The target was the OmpA-like domain of outer membrane porin F from Pseudomonas aeruginosa.

Target sequence: AVAEVVRVQLDVKFDFDKSKVKENSYADIKNLADFMKQYPSTSTTVEGHTDSVGTDAYNQKLSERRANAVRDVLVNEYGVEGGRVNAVGYGESRPVADNATAEGRAINRRVEAEVEAEA

Starting nanobody, numbered sequentially along the chain: QVQLVESGGGLVQAGGSLRLSCAASGFNFPISNMGWYRQAPGKQRELVAAINFLGYTDYGDSVKGRFTISRGNAKNTVYLQMNSLSVEDTAVYYCARIYGFRRGQLGESSVDYWGQGTQVTVSS

Folding the sequences together gives this model.
Amino acid sequence: AVAEVVRVQLDVKFDFDKSKVKENSYADIKNLADFMKQYPSTSTTVEGHTDSVGTDAYNQKLSERRANAVRDVLVNEYGVEGGRVNAVGYGESRPVADNATAEGRAINRRVEAEVEAEA
Amino acid sequence: QVQLVESGGGLVQAGGSLRLSCAASGFNFPISNMGWYRQAPGKQRELVAAINFLGYTDYGDSVKGRFTISRGNAKNTVYLQMNSLSVEDTAVYYCARIYGFRRGQLGESSVDYWGQGTQVTVSS
Repeated sequence: AVAEVVRVQLDVKFDFDKSKVKENSYADIKNLADFMKQYPSTSTTVEGHTDSVGTDAYNQKLSERRANAVRDVLVNEYGVEGGRVNAVGYGESRPVADNATAEGRAINRRVEAEVEAEA
Repeated sequence: QVQLVESGGGLVQAGGSLRLSCAASGFNFPISNMGWYRQAPGKQRELVAAINFLGYTDYGDSVKGRFTISRGNAKNTVYLQMNSLSVEDTAVYYCARIYGFRRGQLGESSVDYWGQGTQVTVSS
């Protein structure tokens, strides 16, 4: 069967230079976990992103840590099977807004989820 | 084949209501982001309302509080309830499947399939 893929931005907040998921961010993660439990053929790749401030290497590792923090909430807090959740970081390489403005940088500091299921 | 078939359009007097439906087929509807866009004569096609597979919604500023998007995953259908209609709501309304859902950033480039559209005409 052909896998179907859909993307959603999770509203996940981090303090500056931190990878701890803030308490007000758990709702989107819980809703994704509940969805995956309802649809057991799904898997997800959690994608971390940064703005352009800092080196590429630093931002790569920060984005990886942020993605893994969200994965850990899905798996450890909400019980999604670990084999169904991947985490990757893209550092600053995939902006969706203008890094020249503070507003654009805030938009780029984000976590997205790519959800895949058998058709 | 992906198909999106709109229904429920027509003529309505200002202040009235309409409910649009979009029947979807050819894809796994519960794991989809869906939306309604509209195009008035001489204007760009714009977001009206969108709903992601987790149930979160985004609305165009001009319709907030008046329009409600919802989905029925068992019926593979997305709905648009339109209340308090005015002449400015006259447009062709399109059902759309949205690949990437980013709140506040749901222009036409987010859409990977369009329906044929249904005309809504609001008379004064």

None of these binders was made or assayed, and every structure and effect on binding is a prediction.

The first mutant, F53L with Q105R, was neither favored nor disfavored by the calculation, so the starting nanobody remained the parent sequence. Leu53 kept the phenylalanine's contacts with target Val8, Phe35 and Val115 but not Val6, suggesting that this hydrophobic patch did not require a ring. Binder Arg105 gained a hydrogen bond to the target backbone at Val96, while binder Asn33 lost its own at Arg7.

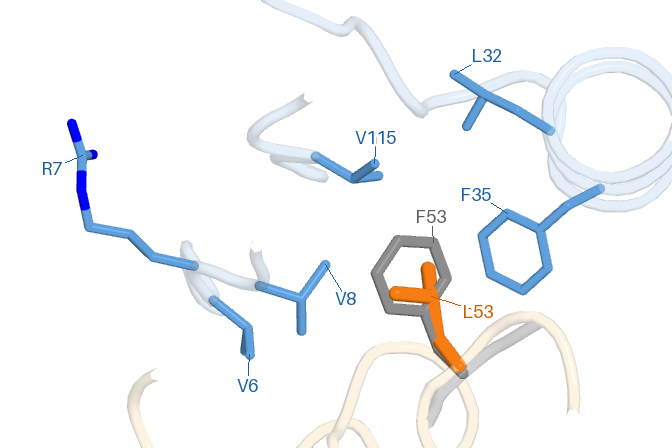
F53L, with the old side chain in gray, the new one in orange and target residues, including Val6, Val8, Phe35 and Val115, in blue. These views use one predicted model apiece and draw its polar contacts as dashes; the text follows the consensus of the predictions, so the two can differ.

N33A was strongly disfavored. Asn33 in CDR1 had rested against target Val6 and hydrogen-bonded to the backbone of target Arg7, and with alanine the binder could not be placed reliably. Removing the amide may have been responsible, although the previous mutant had lost the same contacts without an overall penalty.

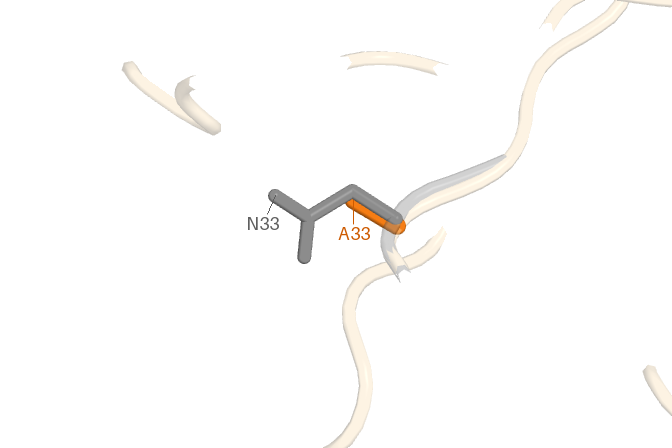
N33A, with the parent overlaid on the mutant's pose and no target residue near enough to draw.

F101W was probably disfavored and was not kept. Like phenylalanine, Trp101 in CDR3 paired its backbone with target Arg7 and Gln9 and lay against Val8. Binder Ile31, Asn33 and Asn52 all lost some packing, so the larger ring may have shifted the neighboring loops.

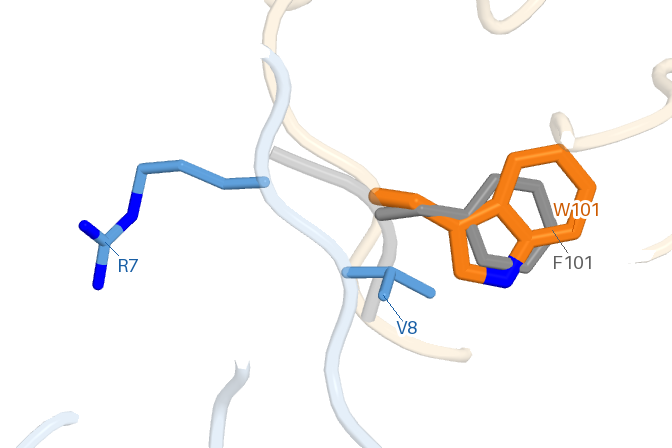
F101W beside target Arg7 and Val8.

The calculation disfavored Y99E. Tyr99 had packed against target Val5 and Arg7, paired with the Arg7 backbone and hydrogen-bonded to Glu114. Glutamate only grazed target Val6 and Arg7, apparently giving up the ring's packing without earning a salt bridge to the arginine in return.

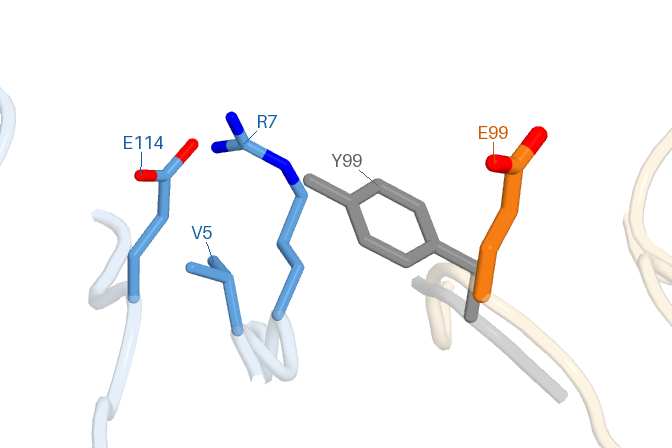
Y99E with target Val5, Arg7 and Glu114.

Together, I31N and F101R were heavily disfavored. Binder Ile31 had contacted target Glu4, Phe35 and Ala117, and binder Phe101 had covered target Val8, but the mutant had no dependable binding mode. Both substitutions put polar groups where nonpolar ones had packed, a plausible cost that could not be assigned to either alone.

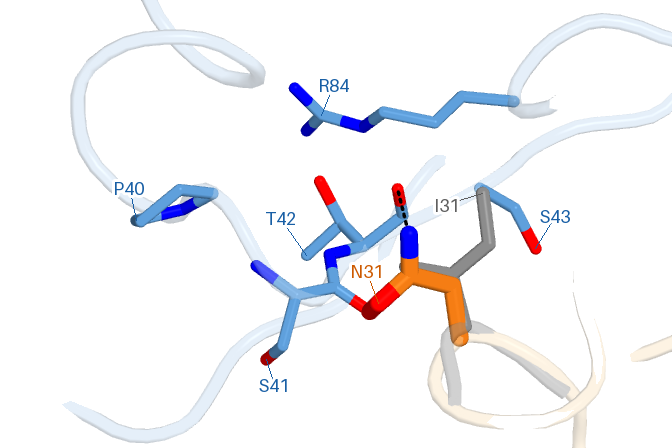
I31N, with the parent overlaid on the mutant's pose, near target Pro40, Ser41, Thr42, Ser43 and Arg84.

The mutant carrying Y56I and R102K was disfavored. Isoleucine, lacking a hydroxyl, lost the tyrosine's hydrogen bond to target Asp28 and hardly reached that residue. Lys102 preserved the salt bridge to target Glu112 and avoided the like charges of Arg7 and Arg110, but gave up packing on Val96. Either loss could have mattered.

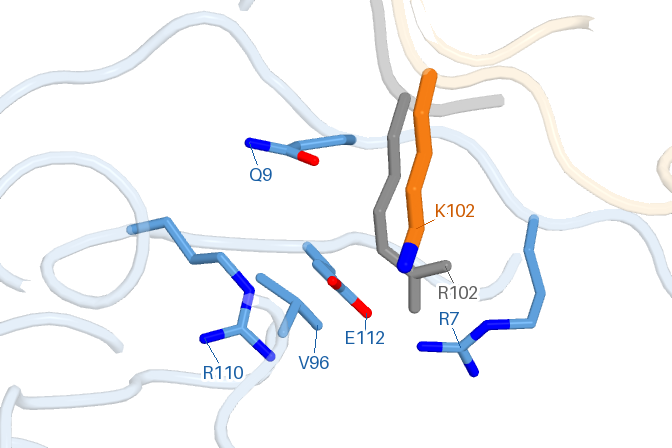
R102K among target Arg7, Gln9, Val96, Arg110 and Glu112.

Pairing N33I with R102F was disfavored by the calculation, and the binder's placement became uncertain. Isoleucine could not replace the asparagine's side-chain hydrogen bonding near target Arg7, and phenylalanine could not form a salt bridge with target Glu112. One or both sites seemed to need a polar partner.

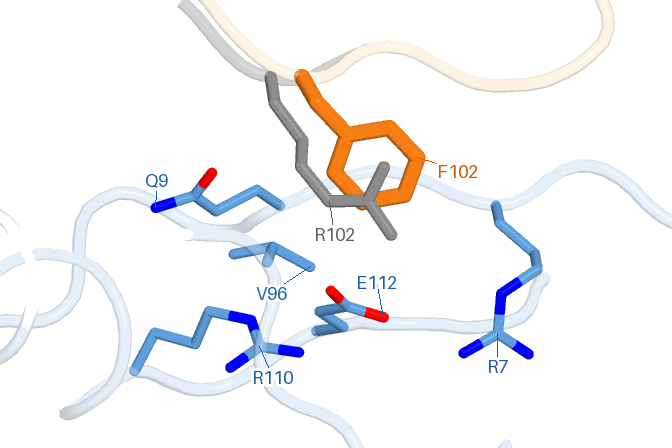
R102F with target Arg7, Gln9, Val96, Arg110 and Glu112.

L54F with Y99R was disfavored by a wide margin and gave no trustworthy model of the complex. Leu54 had fitted against Asn31, Leu32 and Phe35 on a target helix, where a ring may have been too bulky. Arg99 introduced a positive charge at a position that had faced target Arg7, but the two effects were not separated.

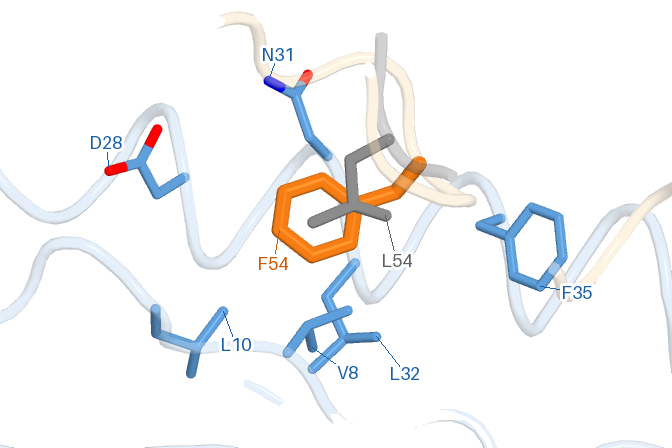
L54F near target Val8, Leu10, Asp28, Asn31, Leu32 and Phe35.

F53M was slightly favored and became the parent sequence. Met53 in CDR2 touched the same target residues as phenylalanine: Val6, Val8, Phe35 and Val115. A flexible chain may have fitted this patch more easily, but the contacts did not explain the gain, since binder Ile31, Asn33 and Leu54 each lost some packing.

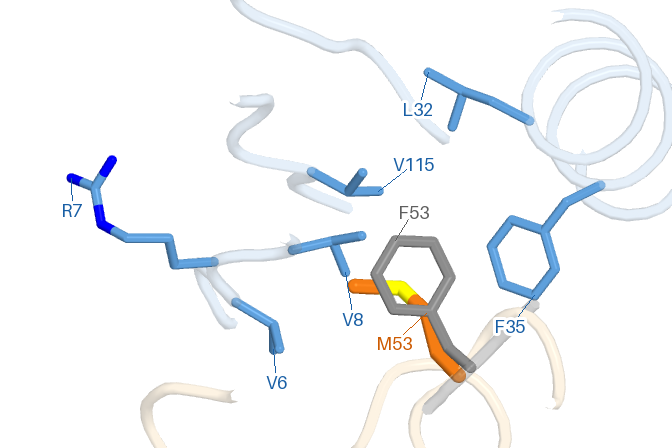
F53M against target Val6, Val8, Phe35 and Val115.

Combining P30G with the reversion M53F was disfavored. Pro30 had leaned on target Tyr39, which glycine scarcely reached, and the restored Phe53 missed target Val6. Glycine may also have loosened CDR1, although the return to phenylalanine could have accounted for part of the decline.

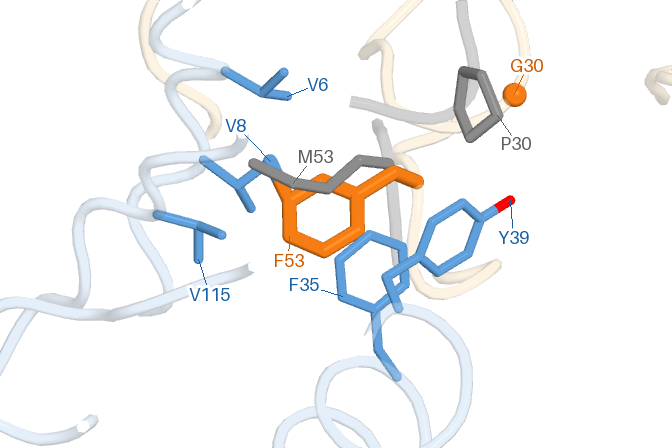
M53F and P30G with target Val6, Val8, Phe35, Tyr39 and Val115.

The calculation was indifferent to M53L with Y99R. Leu53 retained all of the methionine's contacts. In the model of this parent sequence, Tyr99 only brushed target Val6 and Arg7, so Arg99, itself barely in contact, may have had little to lose. This hinted that arginine alone had not caused the earlier penalty alongside L54F, though the parent differed.

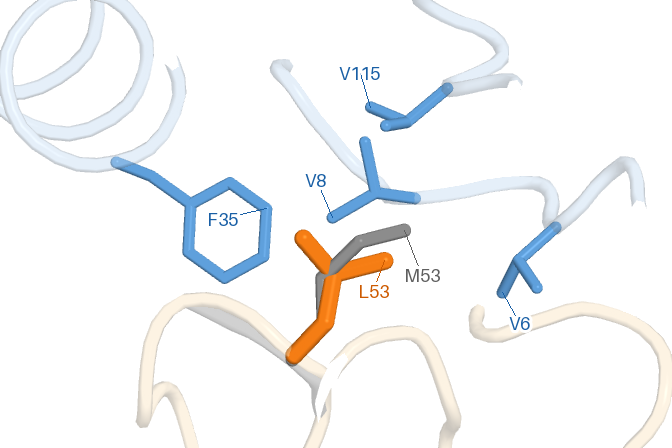
M53L facing target Val6, Val8, Phe35 and Val115.

M53Y was sharply disfavored. Methionine had nestled among target Val6, Val8, Phe35 and Val115, whereas tyrosine left the binder without a well-defined position. Because phenylalanine had been accommodated here, the likely problem was the added hydroxyl, which is costly to bury among nonpolar side chains.

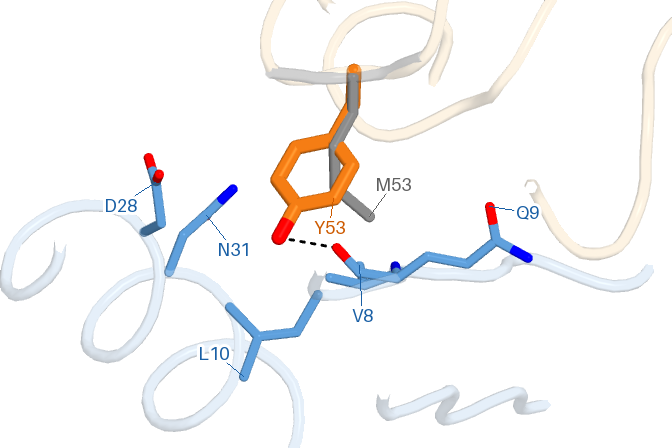
M53Y, with the parent overlaid on the mutant's pose, near target Val8, Gln9, Leu10, Asp28 and Asn31.

N28I made no appreciable difference and was not adopted. Asn28 had only skimmed target Glu4, while isoleucine packed against both Glu4 and Ala119. This added contact near the ends of the target chain was apparently not enough to help.

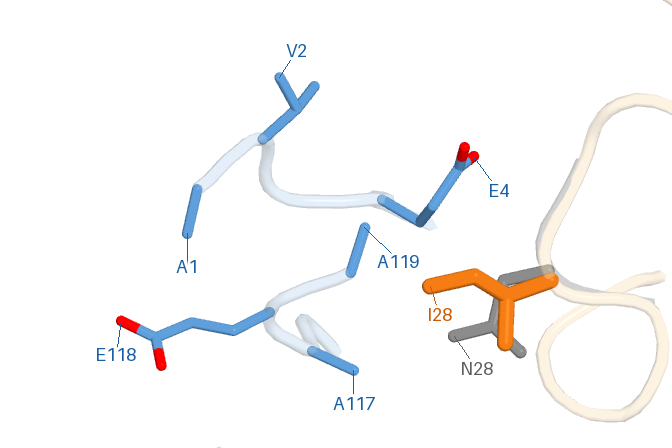
N28I near target Glu4, Ala117, Glu118 and Ala119.

On its own, M53L was neutral, and methionine stayed. Leucine covered the same target Val6, Val8, Phe35 and Val115, although binder Ile31 slipped off target Phe35 and binder Arg102 off target Val96. The two similarly sized nonpolar side chains appeared interchangeable in this background.

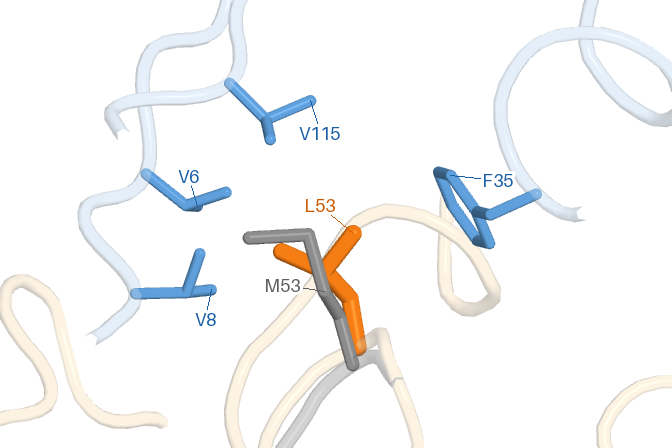
M53L beside target Val6, Val8, Phe35 and Val115.

M53L with F101W came out about level with the parent sequence. Leu53 lost target Val6, while Trp101 made backbone hydrogen bonds to target Arg7 and Gln9, which Phe101 had only lightly touched in this parent. Such bonds do not require tryptophan, and the larger ring again brought no evident advantage.

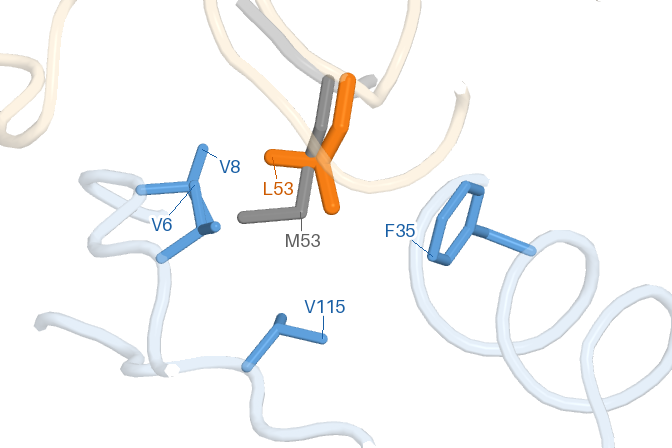
M53L with target Val6, Val8, Phe35 and Val115.

N28M with G100A was strongly favored by the calculation, and both substitutions joined Met53 in the parent sequence. Met28 packed against target Glu4 and Ala117, and Ala100 against target Arg7, where the old residues had made only marginal contact. Binder Tyr99 regained its backbone pairing with target Arg7 and binder Phe101 its packing on target Val8, although binder Tyr56 lost its hydrogen bond to target Asp28. Alanine may have steadied CDR3 along the target strand while methionine extended the nonpolar contact, but neither was tried alone.

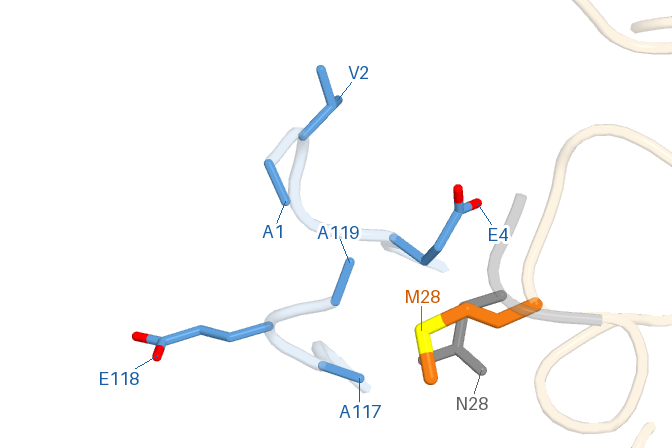
N28M near target Glu4, Ala117, Glu118 and Ala119.

The calculation disfavored P30V with N52S. Val30 met target Tyr39 as proline had, but the shorter Ser52 nearly lost the asparagine's contact with target Val8, and binder Met53 also came away from that valine. Thinner CDR2 packing around target Val8 was a plausible cause.

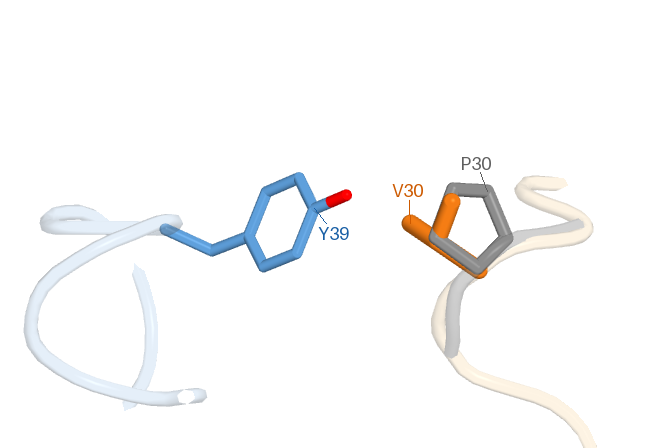
P30V next to target Tyr39.

P30V with M53L was favored, and this mutant became the parent sequence. Val30 kept the contact with target Tyr39, Leu53 reached target Val6 as well as Val8, Phe35 and Val115, and binder Ile31 gained target Val6 and Ala117. The pair seemed to seat CDR1 and CDR2 more fully on the hydrophobic surface. It also pointed to N52S as the likelier liability in the preceding mutant.

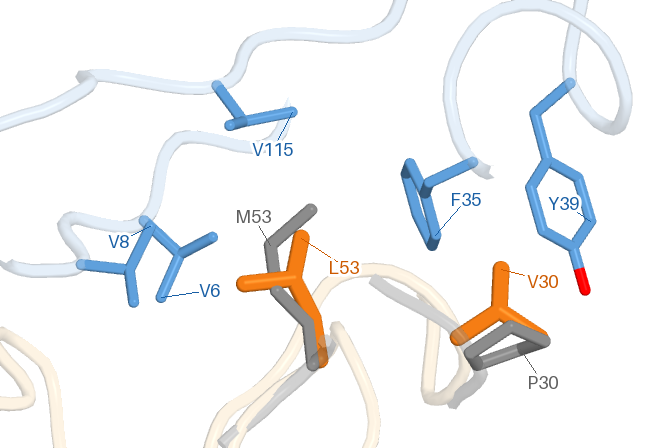
M53L and P30V with target Val6, Val8, Phe35, Tyr39 and Val115.

A100S was disfavored, so alanine was retained. Serine still lay against target Arg7, while binder Gln105 traded packing on target Ile107 for a hydrogen bond to the backbone of target Val96. These contacts offered no clear explanation, though a methyl group may have suited the site better than a hydroxyl needing a partner.

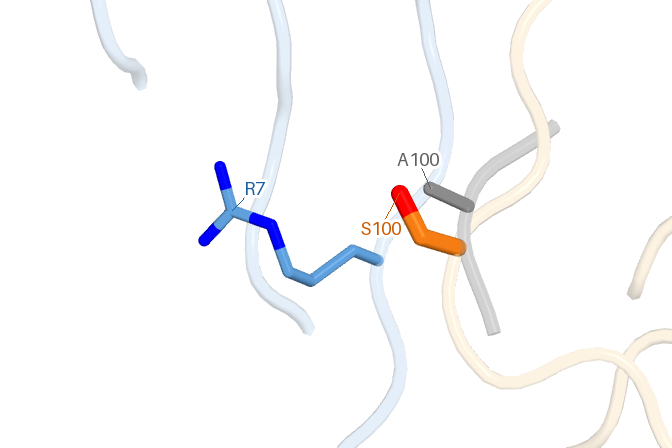
A100S beside target Arg7.

The best design overall carried N28M, P30V, F53L and G100A. It was strongly favored over the starting nanobody, and its interface was predicted with confidence.

Final sequence: QVQLVESGGGLVQAGGSLRLSCAASGFMFVISNMGWYRQAPGKQRELVAAINLLGYTDYGDSVKGRFTISRGNAKNTVYLQMNSLSVEDTAVYYCARIYAFRRGQLGESSVDYWGQGTQVTVSS

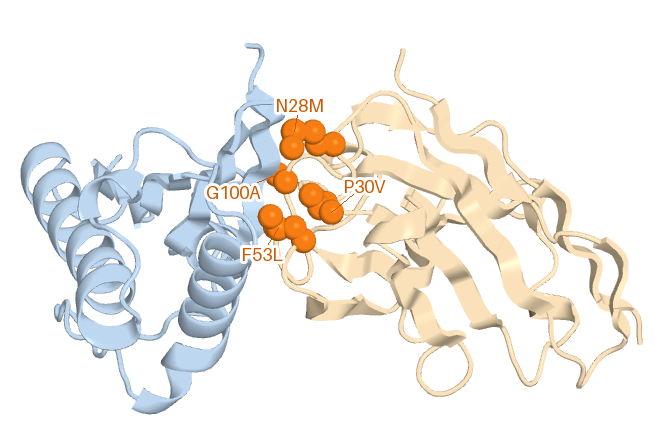
The whole final complex, with the target in pale blue, the binder in pale orange and side chains that differ from the start as orange spheres.

The predictions favored a binder that covered target Val6, Val8, Phe35 and Val115 with nonpolar side chains and paired the backbone of CDR3 residues 99 and 101 with the target strand at Arg7 and Gln9. On the binder, that meant leucine or methionine at 53, supported by Ile31 and Leu54, with valine or proline at 30 against target Tyr39. The largest predicted gain came from binder Met28 and Ala100 together, a long nonpolar chain at the rim and a small one against the strand. The favored designs also kept binder Asn33 and Asn52, and the best used Arg102 for a salt bridge to target Glu112 and Arg103 for bridges to target Asp11 and Asp28.

The single substitutions to avoid, according to the predictions, were alanine at 33, tyrosine at 53, glutamate at 99, serine at 100 and possibly tryptophan at 101. Glycine at 30, polar residues at 31 and 101, isoleucine at 33 or 56, serine at 52, phenylalanine at 54 and replacements for binder Arg102 were disfavored only as members of pairs, so their individual costs remained uncertain.